# Shaping a minibinder against a Streptomyces polyketide cyclase/dehydrase

The target is a polyketide cyclase/dehydrase from Streptomyces, possibly a single domain of it.

Target sequence: MTTTTVVVERRVAASPGRVWEAITDLPDLPRVLSGVQRVEVLTEGVFGVGTRWRETRRMLGREATEEMTVTECEPPDRYVTSAASHGMRYVSELSLRADGPSGSVLRMAFSARPAHGRTPGPLARLLARLGARAVSRALAKDLDDIARAVESRY

Starting binder, 69 residues: EEDIEDFVGFEILKHGAFDSVDELEEFIYELAKSLVKSESSRKALTKHIKKVVKKFAKKNGIDLTFDDD

Folding the sequences together gives this model.
Amino acid sequence: MTTTTVVVERRVAASPGRVWEAITDLPDLPRVLSGVQRVEVLTEGVFGVGTRWRETRRMLGREATEEMTVTECEPPDRYVTSAASHGMRYVSELSLRADGPSGSVLRMAFSARPAHGRTPGPLARLLARLGARAVSRALAKDLDDIARAVESRY
Amino acid sequence: EEDIEDFVGFEILKHGAFDSVDELEEFIYELAKSLVKSESSRKALTKHIKKVVKKFAKKNGIDLTFDDD
Repeated sequence: MTTTTVVVERRVAASPGRVWEAITDLPDLPRVLSGVQRVEVLTEGVFGVGTRWRETRRMLGREATEEMTVTECEPPDRYVTSAASHGMRYVSELSLRADGPSGSVLRMAFSARPAHGRTPGPLARLLARLGARAVSRALAKDLDDIARAVESRY
Repeated sequence: EEDIEDFVGFEILKHGAFDSVDELEEFIYELAKSLVKSESSRKALTKHIKKVVKKFAKKNGIDLTFDDD
């Protein structure tokens, strides 16, 4: 099994409902997430299963765009997205739980696996760890950005 | 420095599998080529990225050697 899995959590000083509204307001994400340059929502209607968007991030002067699809959605607690690129399948789960009367814990679990299910060799497994480290830091930054945006609205 | 390491990590993850060290080496050069235009800068960046990858491999108990080392 060659799945890369990363989990990060962040306490947020806002209710799960307020955090949920922030993380599902897709057109506002470029303002909230410092790593996101643009979001193009491809579907109409309320955020839910089947919602699709393109998300463009910039790093070292290069832009990369991924198309995200919501595959599971349990408002206001949780959603799962998937994306595919270059023979890899990515799955992200965003979830919320209450932490006291006005706090939340925001959790993101990210996984990446080969679309074809081939078992990578030792080199590929090693390099996947480097990728996982990079993803973990990017996700932690995203969660920090979300917390700041939601907490500063007061 | 952390930006380059993170960028390399993301690009490796997006590429998926590498069948050989030669394939990884070619990938690293193409990555450098996409970031800088002059050949001398491409060679310098390639060497830097190789160093980052080798350092990471060594931390994980693997002694990685590229052909032009």

The site centres on a target helix that mixes hydrophobic residues (L123, L126, L127, L130, V135) with arginines (R129, R133, R137). Nearby strands and loops add M59, L60, R62, Y90 and F110. All structures and outcomes here are computed predictions about the interface, not measurements.

Each candidate mutates the current lead, the best binder so far.

## E2W/F56I

Would the binder bind better or worse after E2W/F56I?

Worse, the prediction says. The mutations remove binder E2's salt bridge to target R137 and the ring lying against target L126, R129 and L130. The candidate has no reliable placement, so its contacts are unknown.

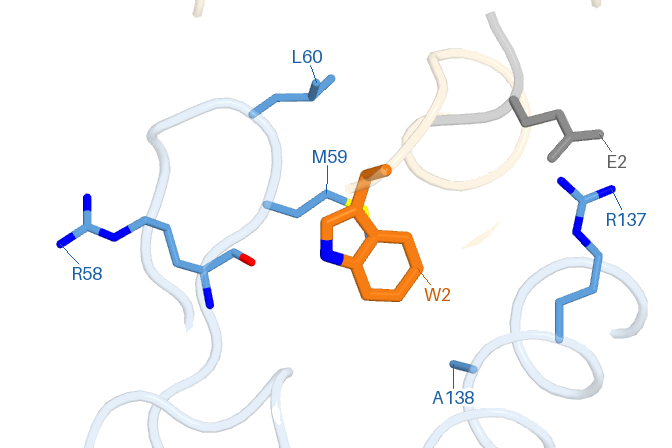
E2W overlaid on the earlier pose near target M59 and R137, with the old side chain gray, the new orange and target residues blue. Each close-up shows one of several predicted models, with close polar atoms joined by dashes; the text counts only contacts that most of the models share.

## L13I/F18P

True or false: L13I/F18P weakens binding?

False, predicted binding becomes far stronger, making this the current lead. Binder I13 keeps leucine's contacts with target F110 and A112, adds T4, Y90, G131 and V135, and forms a backbone hydrogen bond to Y90. Binder P18 still meets target L127, while binder E5, V8 and I12 gain target L130. Isoleucine's branching may fit this pocket better, though neither mutation is tested alone.

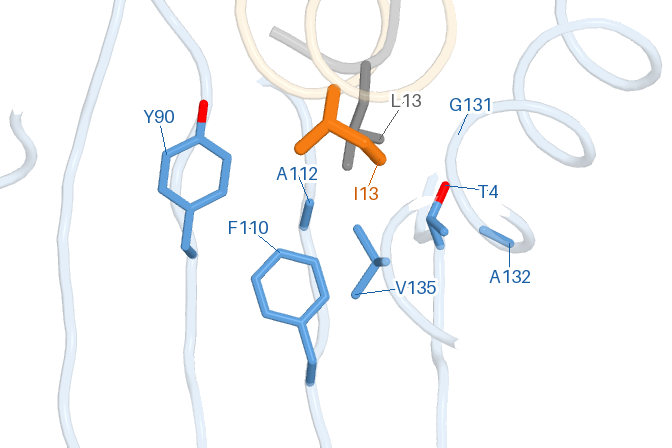
L13I among target T4, Y90, F110 and V135.

## I13A/H15F

Does I13A/H15F gain or lose affinity against the current lead?

It loses a great deal of predicted affinity. Binder A13 retains only target G131, while binder F15 meets target H86 as histidine does. Alanine probably leaves the pocket underfilled.

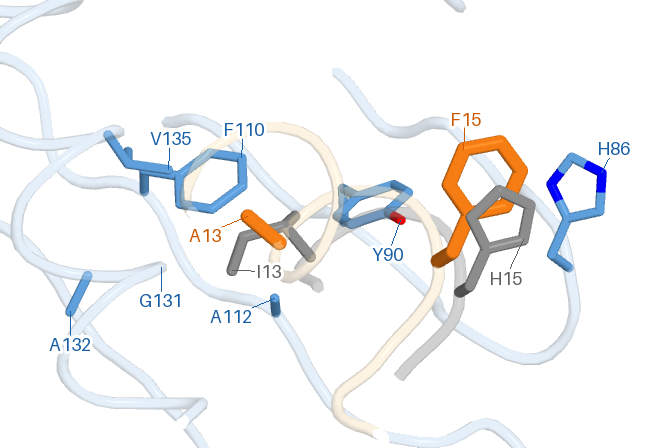
I13A/H15F with target H86, Y90, F110 and G131.

## S34K/N60E

What is the net effect of S34K/N60E on binding?

A predicted gain, and both mutations carry forward. Binder E60 still touches target L126 and turns a hydrogen bond with target R129 into a salt bridge. Binder K34 rests against target R62, with a backbone hydrogen bond replacing serine's bond. Either charge pairing or added packing could be responsible.

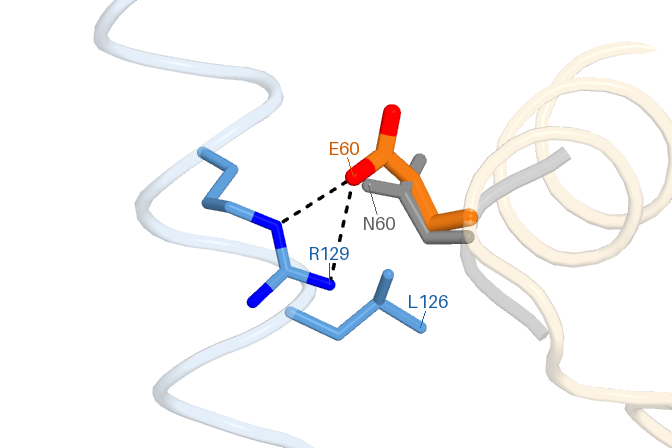
N60E beside target L126 and R129.

## D6N/L35Y

Is binding better or worse after D6N/L35Y?

Far worse, as modelled. Neutralising binder D6 reduces its salt bridge with target R137 to a hydrogen bond, and its contacts with target M59 and A134 disappear. Binder Y35 keeps leucine's partners, target L60 and R62, so suspicion falls on the lost acid.

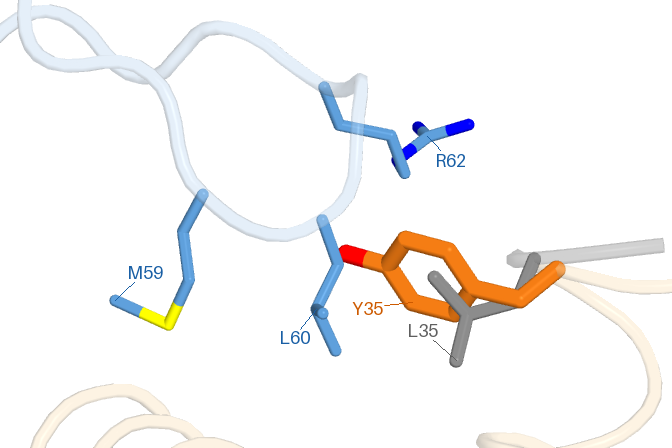
L35Y near target M59, L60 and R62.

## F10L/I13K/D19L/E60N

True or false: F10L/I13K/D19L/E60N makes a weaker binder?

True, it is predicted to be far weaker. Binder L10 loses target A138, and binder K13 brings charge to a largely hydrophobic pocket, giving up packing against target T4, Y90 and F110. Binder N60 forfeits the salt bridge to target R129, while position 19 stays peripheral. Several losses probably add up.

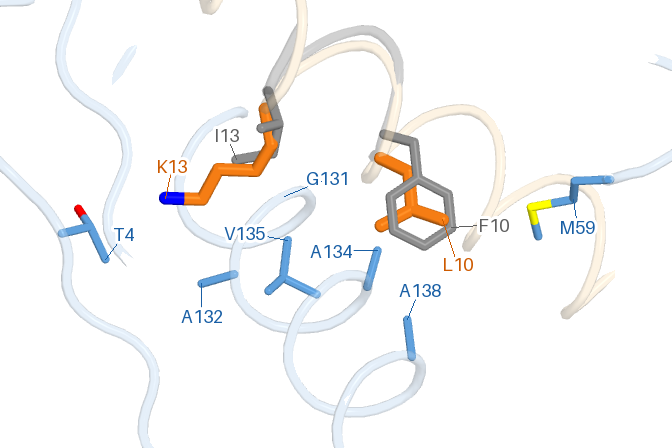
F10L/I13K with target M59, G131, V135 and A138.

## F7V/F10Y/L24Q/L35F

Does F7V/F10Y/L24Q/L35F gain or lose affinity?

It loses heavily in the prediction, with no dependable bound arrangement. All these mutations alter hydrophobic contacts: binder F7 and L35 around target L60 and R62, binder F10 near target V135, and binder L24 on target L127. Their effects cannot be separated.

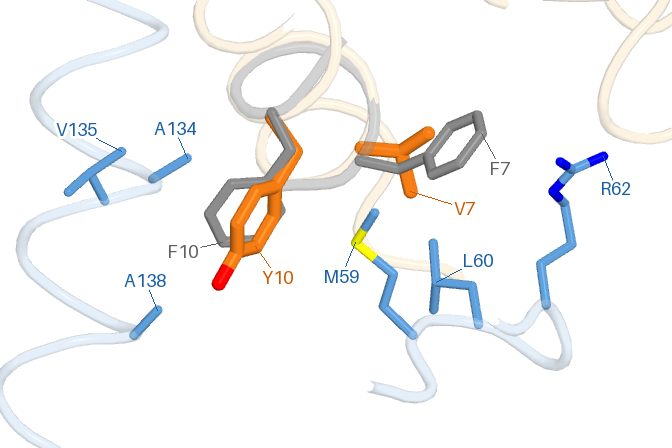
F7V/F10Y near target M59, L60, R62 and V135.

## F10L/L24V

What does F10L/L24V do to binding overall?

It brings a computed net loss. Binder L10 again falls short of target A138, and position 24 trades target L127 for L123. The smaller side chains seem to cover this surface less well, and a new hydrogen bond from binder D19 to the target's G121 backbone does not compensate.

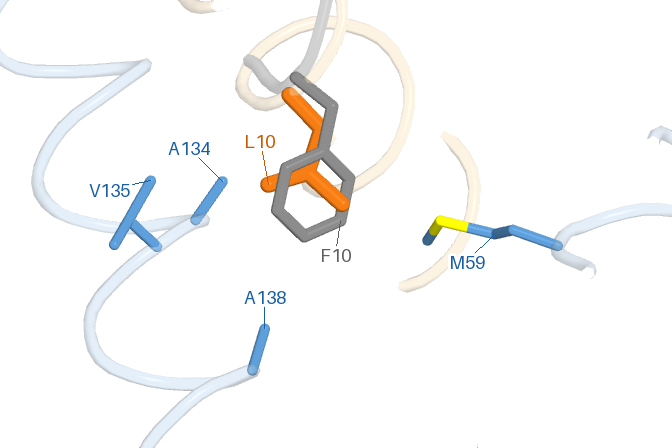
F10L among target M59, A134, V135 and A138.

## E2L/D3I/D19Q/K59E

Would E2L/D3I/D19Q/K59E bind better or worse?

Better, by prediction, and it becomes the current lead. Binder K59 puts positive charge near target R133, whereas E59 forms a salt bridge there, joined by binder E60. Binder Q19 lies against target R118 and hydrogen-bonds to the G121 backbone, and binder I3 settles onto target L60. Together these apparently outweigh losing binder E2's bridge to target R137.

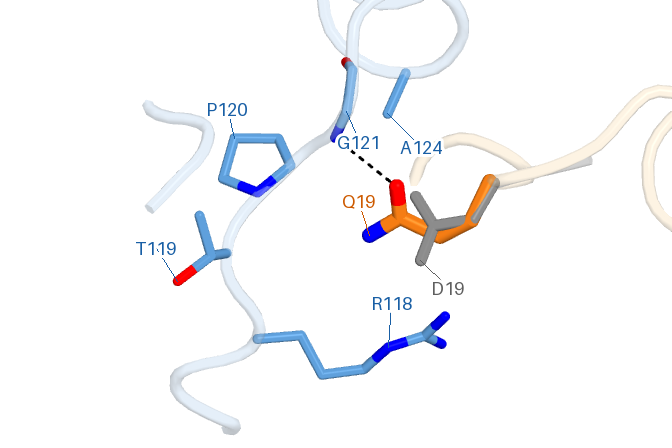
D19Q beside target R118, P120 and G121.

## Q19H/K34R/F56N/E59F

True or false: Q19H/K34R/F56N/E59F weakens binding?

True, predicted binding falls sharply. Binder H19 loses target R118 and G121, binder R34 only grazes target R62, and binder N56 keeps just target L130 of the ring's packing partners. Target R133 gains a hydrogen bond from N56 but loses its salt bridges to binder positions 5, 59 and 60, probably a poor exchange.

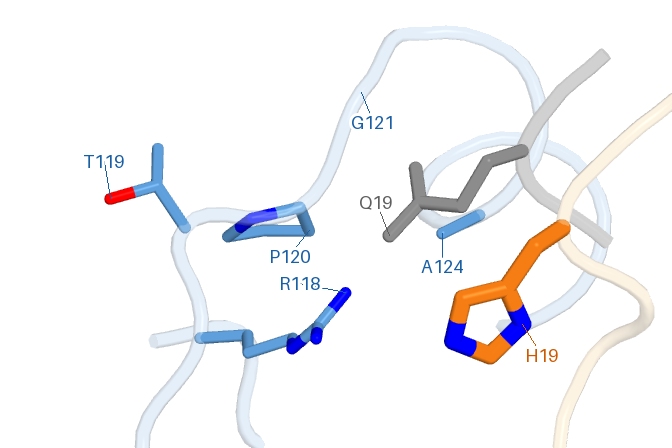
Q19H near target R118, G121 and A124.

## E5P/E60M

Is affinity gained or lost with E5P/E60M?

Much of the predicted affinity is lost. Binder P5 gives up target L130, R133 and R137, and proline may also distort its helix. Binder M60 touches target L126 and R129 but cannot pair with a charge. Even the unchanged binder E59 loses its bridge to target R133.

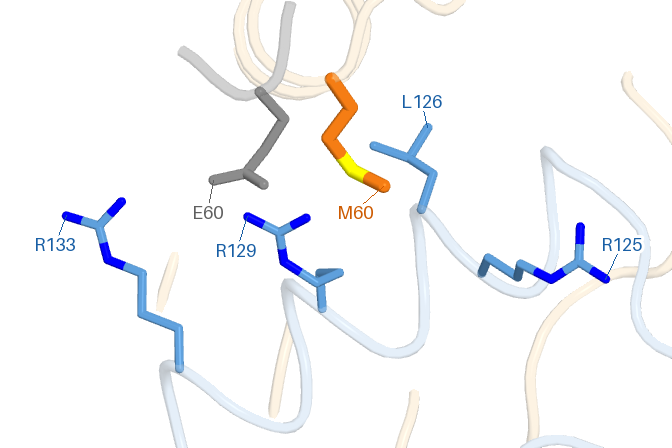
E60M with target L126, R129 and R133.

## I3M/Q19V/L24I/A57V

What is the net effect of I3M/Q19V/L24I/A57V?

A large predicted loss. Binder M3 and I24 keep the existing partners, and binder V57 closes onto target L126. However, binder V19 lacks glutamine's reach and amide and leaves target R118 and G121, while binder E60 loses its bridge to target R133. These are plausible causes.

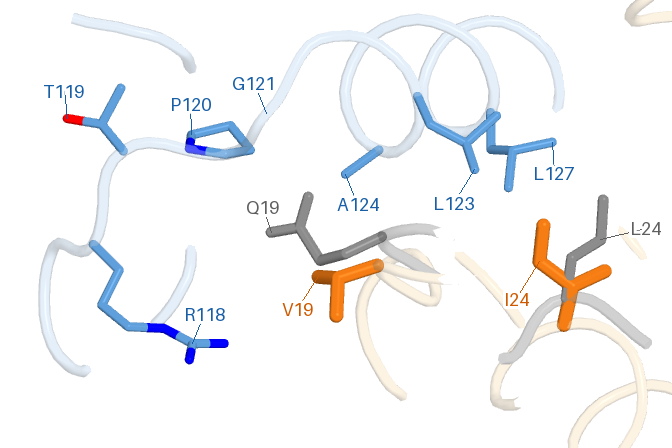
Q19V/L24I near target R118, G121, L123 and L127.

## E5Q/G9S/I13T/K14W

Does the binder fare better or worse after E5Q/G9S/I13T/K14W?

Far worse in the prediction, which finds no convincing placement. Binder Q5 lacks the charge that pairs with target R133 and R137, and binder T13 is smaller and more polar than the isoleucine against target F110. Added bulk at binder positions 9 and 14, near target G131 and H86 respectively, might also matter.

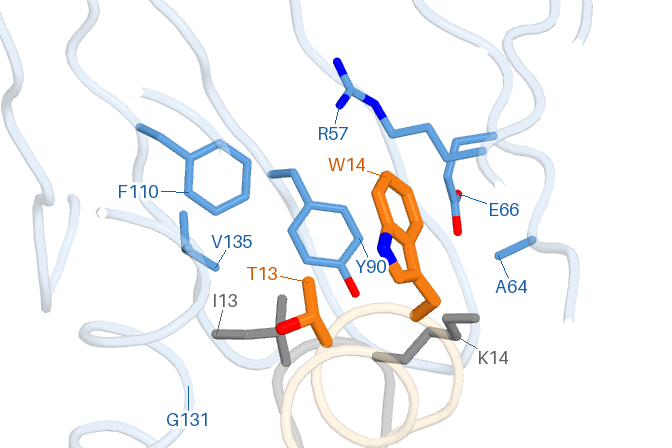
I13T/K14W with target Y90, F110 and V135.

## Q19M/V53W

True or false: Q19M/V53W makes a weaker binder?

True, it is expected to be far weaker, and its position is uncertain. Methionine cannot reproduce glutamine's hydrogen bond to the target's G121 backbone. Binder V53 only brushes target L127, so tryptophan might crowd the binder's own fold or the interface.

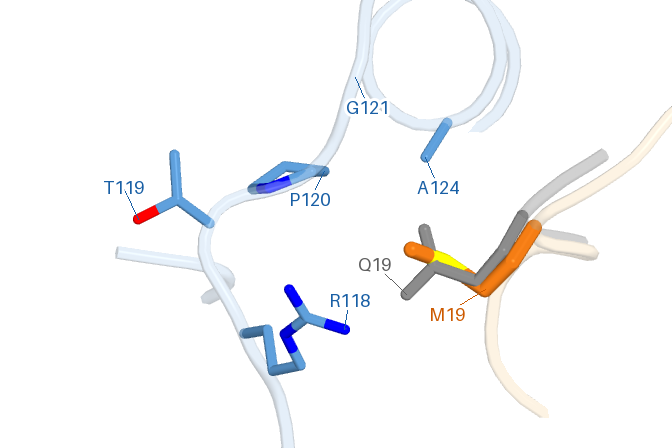
Q19M beside target R118, P120 and G121.

## I3K/I4V

Does I3K/I4V gain or lose affinity?

Neither, predicted affinity is about the same, and the current lead stays. Binder K3 still rests on target L60, perhaps through its hydrocarbon stem, and position 4 remains in marginal contact with that leucine.

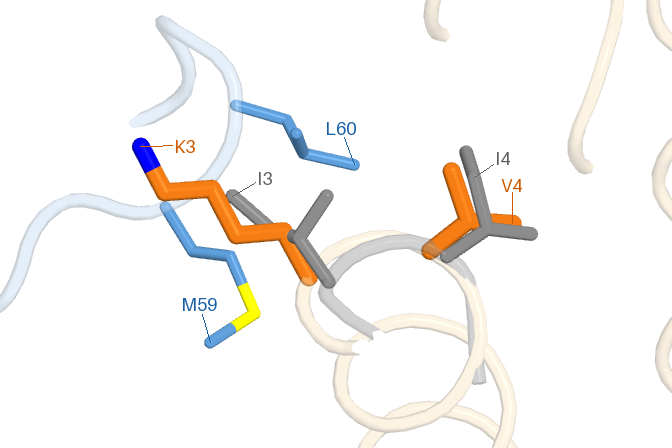
I3K/I4V near target M59 and L60.

## D6E/G9P/L24F/E59K

How does D6E/G9P/L24F/E59K change binding overall?

It causes a large computed loss, leaving no trustworthy pose. Binder P9 may break the first helix, and binder K59 restores positive charge near target R133. The longer acid facing target R137 and the ring facing target L123 and L127 cannot be judged separately.

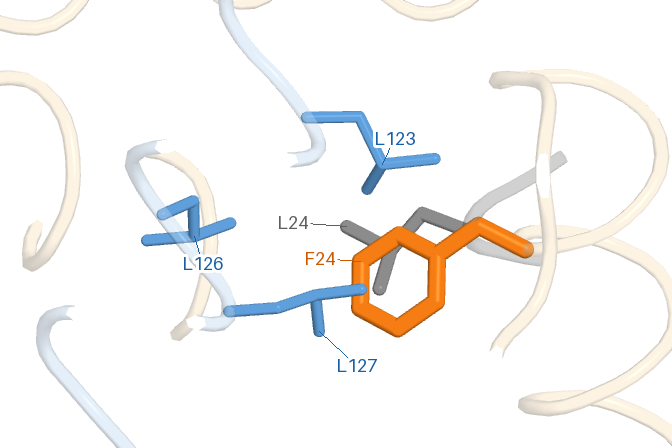
L24F with target L123, L126 and L127.

## D6E/I12W/Q19F/L35I

Would binding be better or worse after D6E/I12W/Q19F/L35I?

Far worse, as predicted, with the new contacts unresolved. Binder W12 may be too bulky against target L127 and L130, and binder F19 has no amide for target G121. The subtler mutations alter side chains facing target R137, L60 and R62, and may contribute.

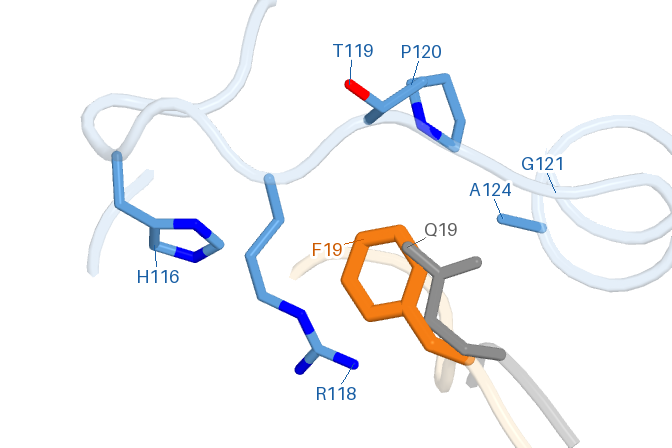
Q19F near target H116, R118 and G121.

## G9Y/F56Y

True or false: G9Y/F56Y weakens binding?

True, modelled binding weakens. Binder Y9 gains packing against target G131, A134 and V135, but the binder shifts. Its Y56 loses target L126, its I3 leaves target L60, and its E5 loses the bridges to target R133 and R137. A ring in glycine's place may push the helix aside.

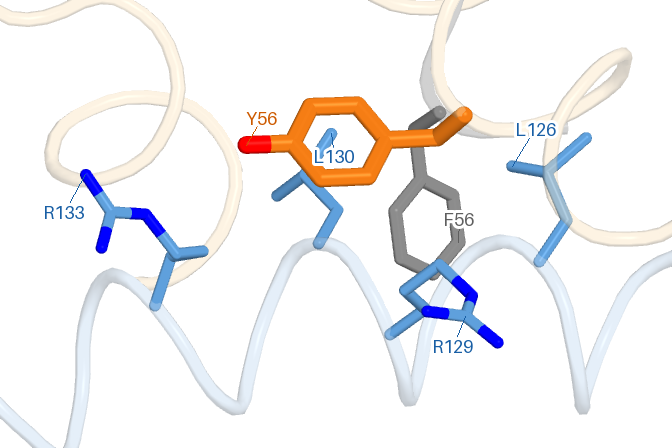
F56Y near target L126, R129, L130 and R133, with the old binder overlaid on the new pose.

## What does this target want from a binder?

The best design carries E2L/D3I/L13I/F18P/D19Q/S34K/K59E/N60E. It is predicted to bind far better than the start, with a confidently modelled interface.

Final sequence: ELIIEDFVGFEIIKHGAPQSVDELEEFIYELAKKLVKSESSRKALTKHIKKVVKKFAKEEGIDLTFDDD

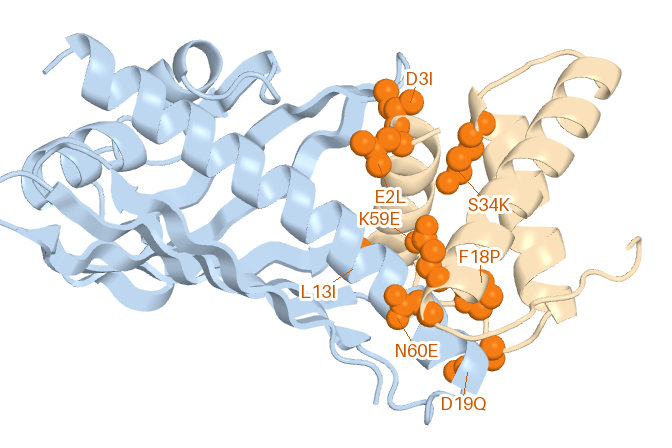
The final complex, with the target pale blue, the binder pale orange and side chains that differ from the start as orange spheres.

The predictions favor a closely fitted hydrophobic centre: binder I13 against target Y90, F110 and V135, binder F10 reaching target A138, and binder F7 and L35 over target L60 and R62. Binder I12, P18, L24 and F56 cover the target helix's leucines.

Around that centre, they favor acids at binder positions 5, 6, 59 and 60, facing target R129, R133 and R137, and glutamine at binder position 19 for the target's G121 backbone. Binder K34 adds contact with target R62, while binder position 3 tolerates isoleucine or lysine.

In the binder, they disfavor shrinking the side chains at 10 and 13, polar residues at 13, neutralising those acids, proline within the first helix, and bulk at 9. Because every candidate combines mutations, these individual preferences remain inferences.